The target is an HTH LytTR-type domain-containing protein from Enterococcus.

Target sequence: MRIKLFQEDALEEDRTEIYYREMTEQIEKVRQLLEDSVPQLFGLEDGEQVLLSLEEIFYIDTVDKKTFAYLRKQVYQIQGSLTFLESALSKHGFCRISKANIVNIQQIERVKSEANMRLKVVLNNQEELVISRYYRKIFQNYLKKVRGILHD

Starting nanobody, numbered sequentially along its chain: QVQLQESGGGLVQAGGSLRLSCTTSGFTSSISLMSWFRQAPGEEREFVGRIAVRYGVTRYADSVKGRFTISRDNAKNTFYLQMNSLKTEDTAVYYCAAIDRRTDEAYWGQGTQVTVSS

Backbone model:
């Protein structure tokens, strides 16, 4: 397989084009790797980068313009705005639920209704998050979308 | 051996203030998160707030945000919950909790009663 790389500063996103004479098992494996790639998220710990497992993250928040990922035993400072992370992680079970929070829906134990059309989310570590009224429909639509994706 | 002990609970009039303490012994360097929970009789345990120890970053339940503050004193191995503008619905047993990063064990204090009278 011959590979050529081209740097183009004007691209909106990276792209890959594969040209082949016939579909082979090798080509199919490469296609699956590129389509199924999981974003790598690194936490900072004492000046070192630690690769985070997305399924172990309960939620992400922003405090004083710094972004943090919350795991069962540890909190890591991570790179990226909530706006960026919302987009980058949306296919991996992460949904923005307020101006300050992104939740991993796979870590939700239960959801309760609250006053003023808000939802209370109880996580598997027993922490609670609030979905504000403005994010309620976004959250509910996200759950419907993820159920459709998981069925595929 | 790890131990957590709450203190500072008591009876207070609505609108008043209390400061709870959580004294830690046996493994303070392994605590990355310190959380406060509360439980009223017949109710489920409710999250109150958490401090990320290294960063000093706090997070609070919506019901207490703006009224409660978590802080720590490393010299005394003590964490505090400052409770201001107390309401009768804040009446509960308050617990501090932590997970030891080295052993993955969870530790809870015995709890301290807070009663807010109208």
């Amino acid at each position: 397989m011959r590979i050529k790389l081209f740097q183009e500063d004007a691209l909106e996103e990276d792209r890959t084009e594969i040209y082949y004479r016939e579909m082979t098992e090798q080509i199919e494996k490469v296609r699956q790797l590129l389509e199924d790639s999981v974003p790598q998220l690194f936490g900072l710990e004492d000046g070192e980068q630690v690769l985070l497992s997305l399924e172990e993250i309960f939620y992400i928040d922003t405090v004083d313009k710094k972004t943090f990922a919350y795991l069962r035993k540890q909190v890591y400072q991570i790179q990226g705005s909530l706006t960026f992370l919302e987009s980058a992680l949306s296919k991996h079970g992460f949904c923005r639920i307020s101006k300050a929070n992104i939740v991993n829906i796979q870590q939700i134990e239960r959801v309760k209704s609250e006053a003023n059309m808000r939802l209370k989310v109880v996580l598997n570590n027993q922490e609670e998050l609030v979905i504000s009224r403005y994010y309620r429909k976004i959250f509910q639509n996200y759950l419907k979308k993820v159920r459709g994706i998981l069925h595929d | 051996q790890v131990q957590l002990q709450e203190s500072g609970g008591g009876l207070v009039q609505a609108g008043g203030s209390l400061r709870l303490s959580c004294t830690t012994s046996g493994f303070t360097s392994s605590i990355s998160l310190m959380s406060w929970f509360r439980q009223a009789p017949g109710e489920e345990r409710e999250f109150v707030g958490r401090i990320a120890v290294r960063y000093g970053v706090t997070r609070y339940a919506d019901s207490v945000k703006g009224r409660f503050t978590i802080s720590r004193d490393n010299a005394k191995n003590t964490f505090y919950l400052q409770m201001n503008s107390l309401k009768t619905e804040d009446t509960a047993v308050y617990y501090c909790a932590a997970i030891d990063r080295r052993t993955d064990e969870a530790y809870w204090g015995q709890g301290t009663q807070v009663t807010v009278s109208s």

All structures and binding outcomes described here are computed predictions, not measurements.

Step 1 makes the binder mutations L33Q and Y55W. L33 in CDR1 rests against target K73, Q74 and V75; Y55 in CDR2 lies against target F68, V75 and Q77 and hydrogen-bonds to the L44 and Q77 backbones. The variant's predicted affinity falls below that of the parent sequence, the best design so far. Q33 bonds to the target backbone at L71 and R72 but packs only against V75, while W55 keeps the packing and bonds to the V75 backbone instead. Either exchange could be responsible.

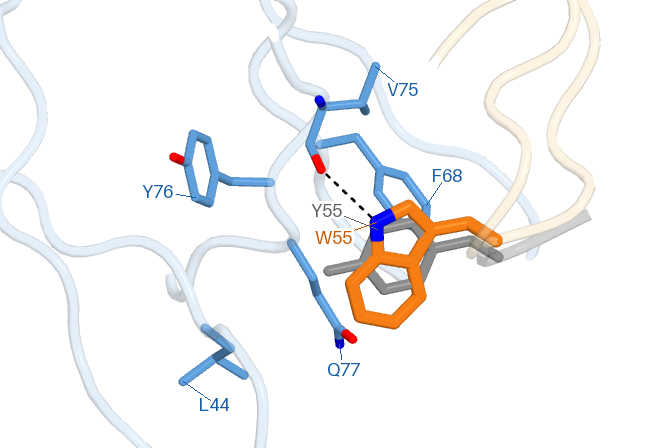
Y55W beside target L44, F68, V75 and Q77, with the old side chain gray, the new one orange and target residues blue. Throughout, dashed lines are the polar contacts of just the one model drawn; the text counts only contacts that most of the models share.

Step 2 pairs R50N with R101H. R50 in CDR2 contacts target Y70 and forms a salt bridge with E127; R101 in CDR3 bridges to target E45. Modelled against the target, the variant shows about the same affinity and is not kept. N50 hydrogen-bonds to target Y59 and E127, and H101 engages target K73, so new contacts may offset the lost salt bridges.

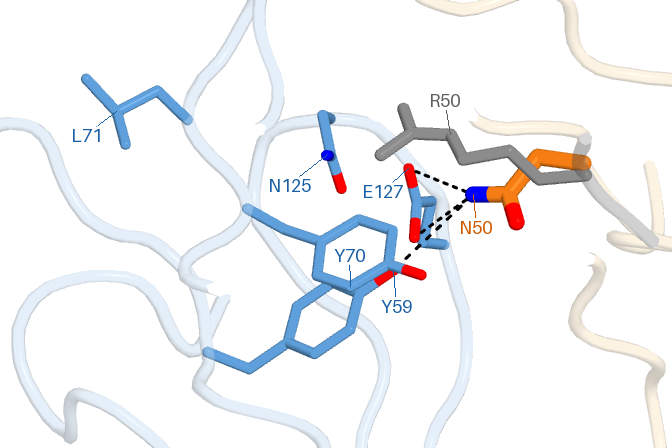
R50N beside target Y59, Y70 and E127.

Step 3 combines R50I, R59Q and R101E. R50 and R101 pair with target E127 and E45, while R59 in CDR2 contacts target Y59, L129 and the E128 backbone and also bridges to E127. With these mutations, predicted binding gets far worse. No reliable pose emerges, plausibly because three positive charges are removed, and a negative one added, opposite acidic target residues.

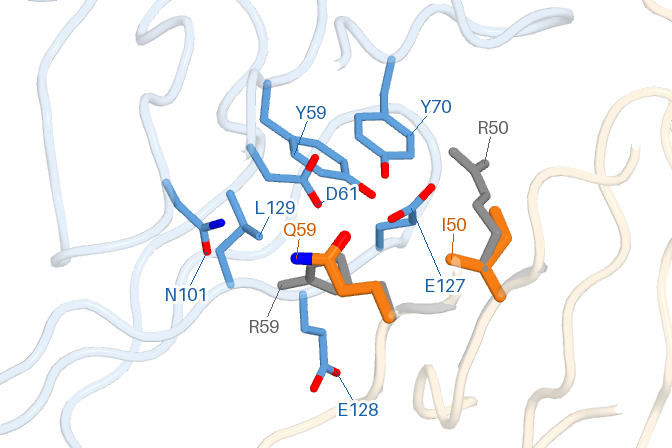
R59Q and R50I laid onto the parent's pose, near target Y59, Y70, E127 and L129.

Step 4 tests R50Q with D104Q. R50 pairs with target E127, and D104 in CDR3 with target R72 and K73. Once both glutamines are in the sequence, affinity is expected to be much lower. The binder cannot be placed with confidence, perhaps because neutral amides forfeit charge pairing at two separate patches.

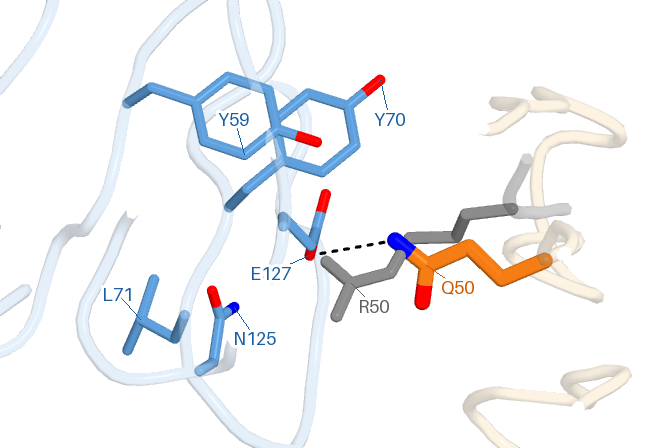
R50Q beside target Y59, Y70 and E127.

Step 5 introduces S32I and D104E. S32 in CDR1 only grazes target K73 and Q74, whereas D104 bridges to target R72 and K73. For this variant, computed affinity declines sharply, and the pose is uncertain. Charge is conserved, so the longer acid or the bulkier isoleucine may fit poorly against this target loop.

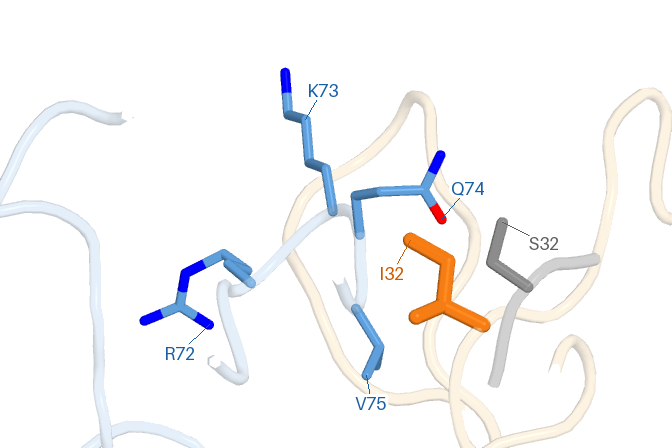
S32I beside target R72, K73, Q74 and V75.

Step 6 makes S32N, A52F and R59I. S32 skims the target's K73 loop, A52 in CDR2 sits against target V75, and R59 pairs with target E127. The variant's predicted affinity sinks far below the parent's. Without a dependable pose, crowding by phenylalanine and loss of the arginine are only candidate explanations.

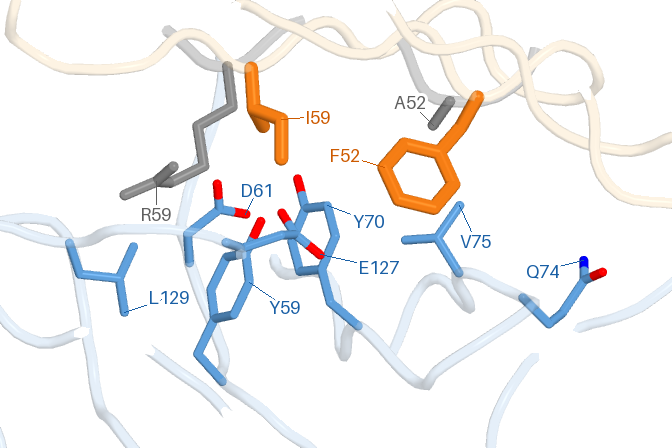
R59I and A52F near target Y59, V75, E127 and L129.

Step 7 joins Y55E to R59W. Y55 covers target F68 and V75, and R59 spans target Y59, E127 and L129. Modelled against the target, the variant suffers a large loss in affinity and has no well-defined placement. Glutamate probably suits the nonpolar patch poorly, and tryptophan cannot supply arginine's charge.

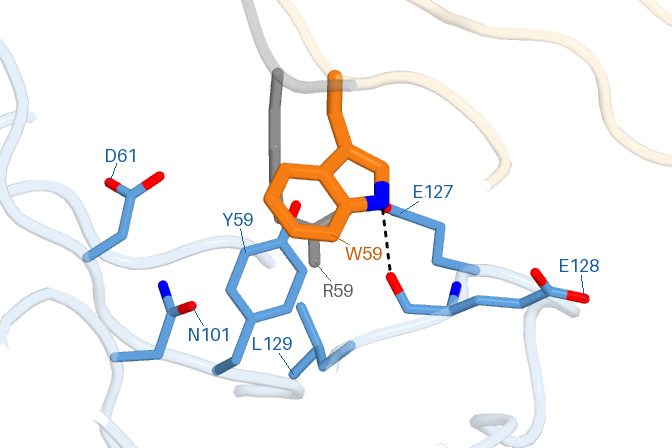
R59W beside target Y59, E127, E128 and L129.

Step 8 tries S32H, at the light contact with target K73 and Q74, and R59V, at the salt bridge to target E127. Here, predicted binding gets much worse. The complex is not confidently resolved. Valine may be too short to replace arginine's contacts, although the histidine could also contribute.

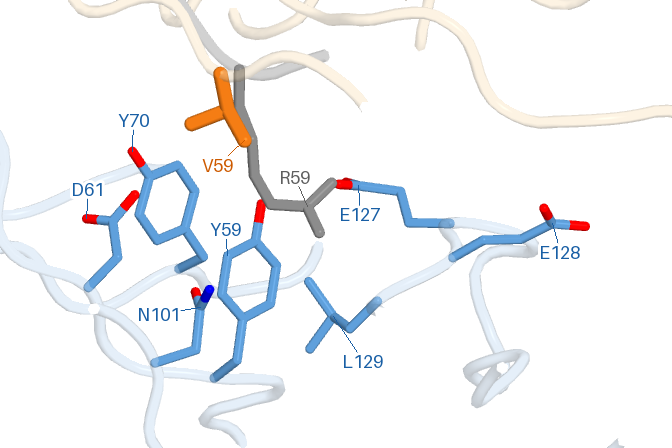
R59V beside target Y59, E127, E128 and L129.

Step 9 makes the single mutation V57I in CDR2, where valine touches target V63 and F68. Once V57I is in the sequence, affinity is predicted to be higher, and the variant becomes the parent sequence. I57 packs only against target F68. Its extra carbon may fill the space better, but the contacts alone do not explain the gain.

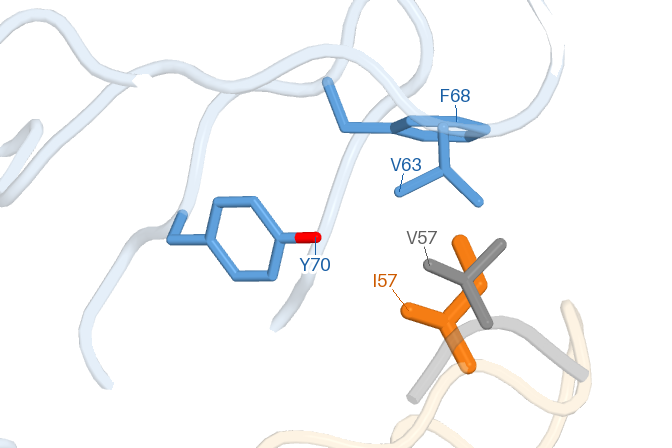
V57I beside target V63, F68 and Y70.

Step 10 combines L33D and R50F. L33 lies along target K73 to V75, and R50 contacts target Y59, Y70 and E127. For this variant, modelled affinity declines steeply. D33 makes only a hydrogen bond to the target V75 backbone. F50 rests on target Y70 and V75 without polar bonds, and binder R59 loses target E128 and L129. The mutations seem to put charge where packing is useful, and the reverse.

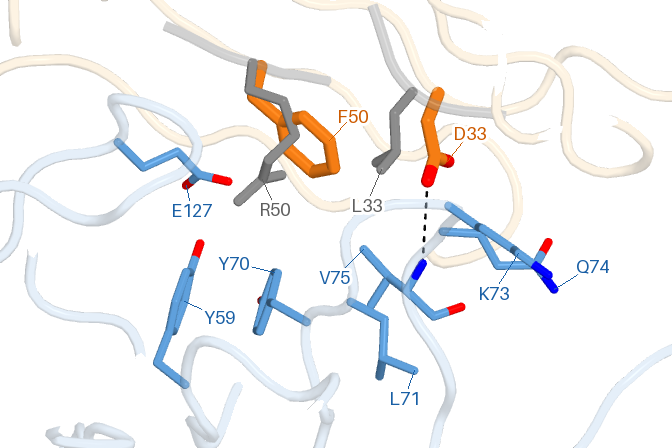
R50F and L33D near target Y59, Y70, V75 and E127.

Step 11 alters CDR2 with A52P and R54G. A52 touches target V75, and R54 forms a salt bridge with target D46. The variant's predicted affinity drops far below the parent's, with no trustworthy pose. Proline restricts the backbone and glycine loosens it, so the loop may change shape.

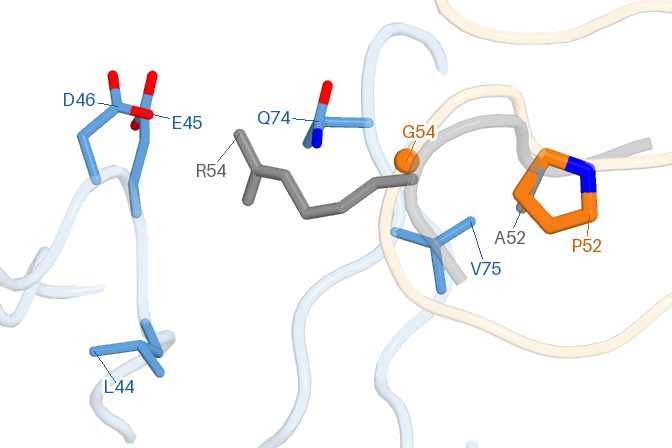
R54G and A52P near target E45, D46 and V75.

Step 12 pairs R54K with T103D. R54 bridges to target D46, while T103 in CDR3 has no persistent target contact. Modelled against the target, the variant gains affinity, and both mutations are carried forward. K54 only brushes target E45 and D46, and binder Y55 loses target Q77, but D103 makes a backbone hydrogen bond with target K73. An added acid near this basic loop may help, though neither mutation is tested alone.

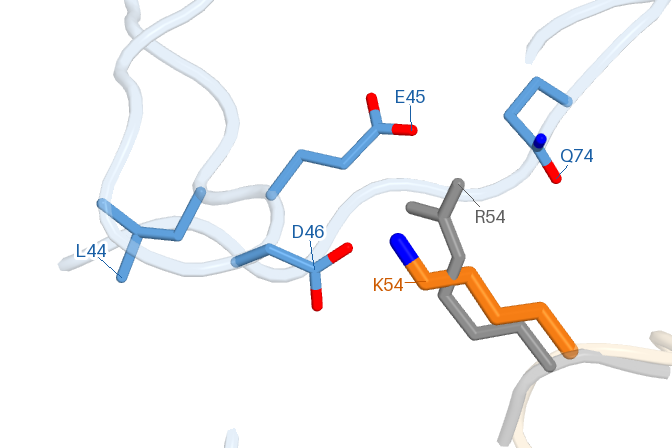
R54K beside target L44, E45 and D46.

Step 13 introduces R50E, K54I and R101K. R50 engages target Y59, Y70 and E127; in this parent, K54 lightly touches target E45 and D46, and R101 skims target K73 and Q74. With these mutations, computed binding gets far worse. No convincing pose is found, and repulsion between binder E50 and target E127 is a likely contributor.

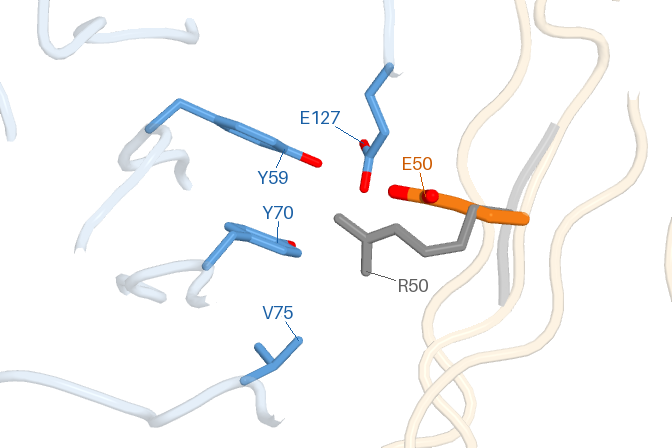
R50E laid onto the parent's pose, near target Y59, Y70 and E127.

Step 14 makes E105D at a CDR3 position that lacks a stable target contact. Once E105D is in the sequence, expected affinity is essentially unchanged, and the parent stands. Small contact shifts appear elsewhere, but D105 also stays off the target, so its length probably matters little.

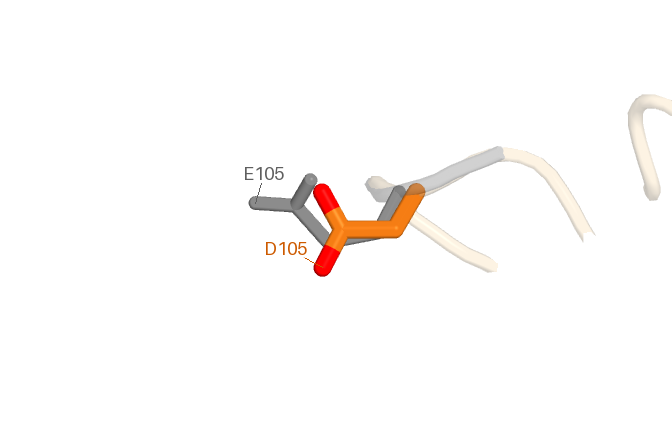
E105D, with no target residue close enough to be drawn.

Step 15 tests S32T, where serine now hydrogen-bonds to the target K73 backbone. For this variant, predicted affinity holds steady, and the parent is retained. T32 preserves the bond and adds packing against target Q74. Keeping the hydroxyl probably makes the change tolerable.

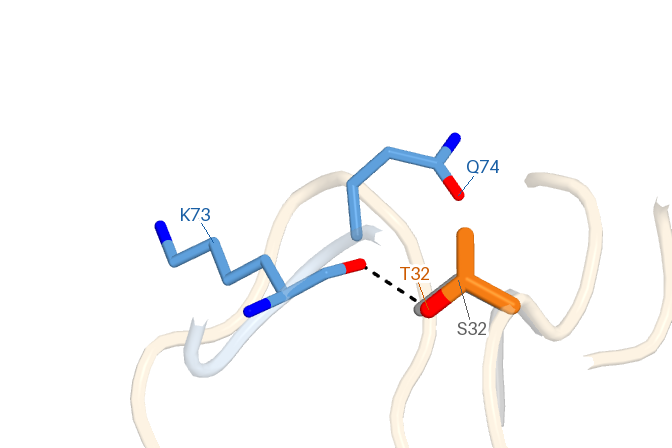
S32T beside target K73 and Q74.

Step 16 combines S32T with V53L and T58I. S32 bonds to the target K73 backbone, while V53 and T58 in CDR2 make no lasting target contact. The variant's predicted affinity rises above the parent's, and all three mutations are kept. T32 again reaches target Q74, and binder Y55 regains its bonds to the target L44 and Q77 backbones. L53 and I58 stay off the target. Since S32T alone is neutral, one or both may act indirectly by shaping CDR2.

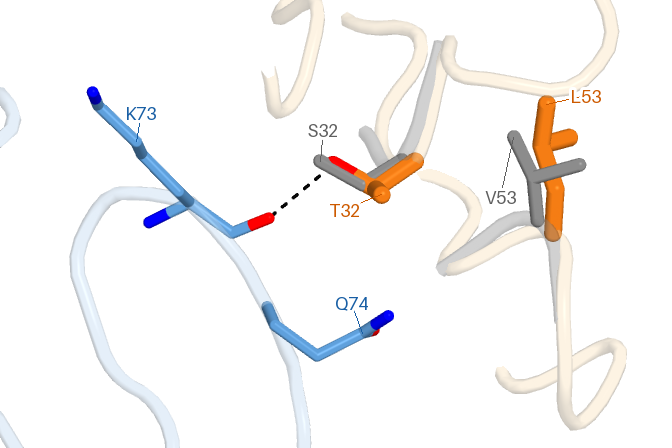
S32T and V53L, with target K73 and Q74.

Step 17 makes R50K, D100Y and R101Y. R50 contacts target Y59, Y70 and E127, D100 in CDR3 grazes target K73, and R101 bonds to target E45 and Y76. Modelled against the target, the variant shows a large loss in affinity. K50 keeps the E127 salt bridge but not the Y59 hydrogen bond, and both new tyrosines merely skim K73. The lost polar contacts at binder positions 50 and 101 may account for the drop.

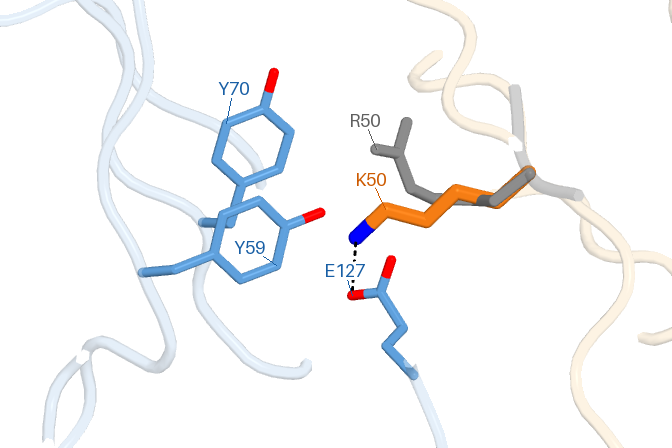
R50K beside target Y59, Y70 and E127.

Step 18 restores two starting residues through K54R and D103T. K54 now bridges to target D46, and D103 has a backbone hydrogen bond with target K73. With this pair, predicted binding gets worse. R54 turns to target E45, while T103 keeps the backbone bond. That bond therefore seems insufficient to explain step 12; the charge at 103 or the fit of lysine at 54 may matter more.

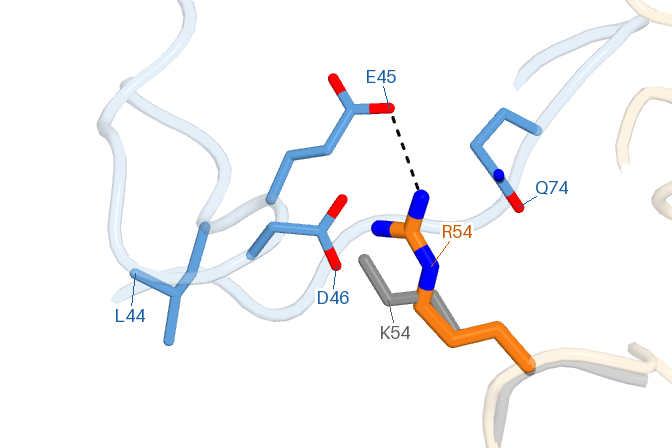
K54R beside target L44, E45 and D46.

The best design is that of step 16. It carries S32T, V53L, R54K, V57I, T58I and T103D, and is predicted to bind far better than the starting nanobody, with a confidently modelled interface.

Final sequence: QVQLQESGGGLVQAGGSLRLSCTTSGFTSSITLMSWFRQAPGEEREFVGRIALKYGIIRYADSVKGRFTISRDNAKNTFYLQMNSLKTEDTAVYYCAAIDRRDDEAYWGQGTQVTVSS

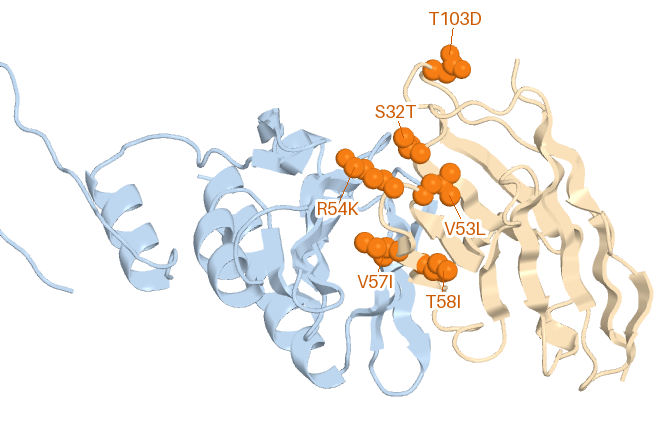
The final complex, with the target pale blue, the binder pale orange and side chains that differ from the start as orange spheres.

The predictions favor a binder that covers the target's nonpolar strand surface and matches the charges around it. In CDR2, small A52, aromatic Y55 and branched I57 cover target V75 and F68, with Y55 also bonding to the target backbone. Arginines at binder positions 50 and 59 suit the patch around target Y59 and E127; asparagine at 50, which bonds to both, is tolerated alongside R101H. Binder K54 and R101 meet target D46 and E45, while a small hydroxyl residue at 32 and aspartates at 103 and 104 suit the target's K73 loop. Hydrophobic L53 and I58 are favored in combination with T32.

The binder framework also contributes, although it is never varied: F37 and F47 lie against target Q126 to E128, E44 pairs with target R110 and K112, and D62 with target R118. The predictions disfavor variants that replace binder R59, Y55 or D104, make L33 polar, put a nonpolar or acidic residue at 50, or introduce bulk or proline at 52. Even variants containing the charge-preserving R50K or D104E fare poorly. All these cautions come from combined mutations, so each substitution's share remains uncertain.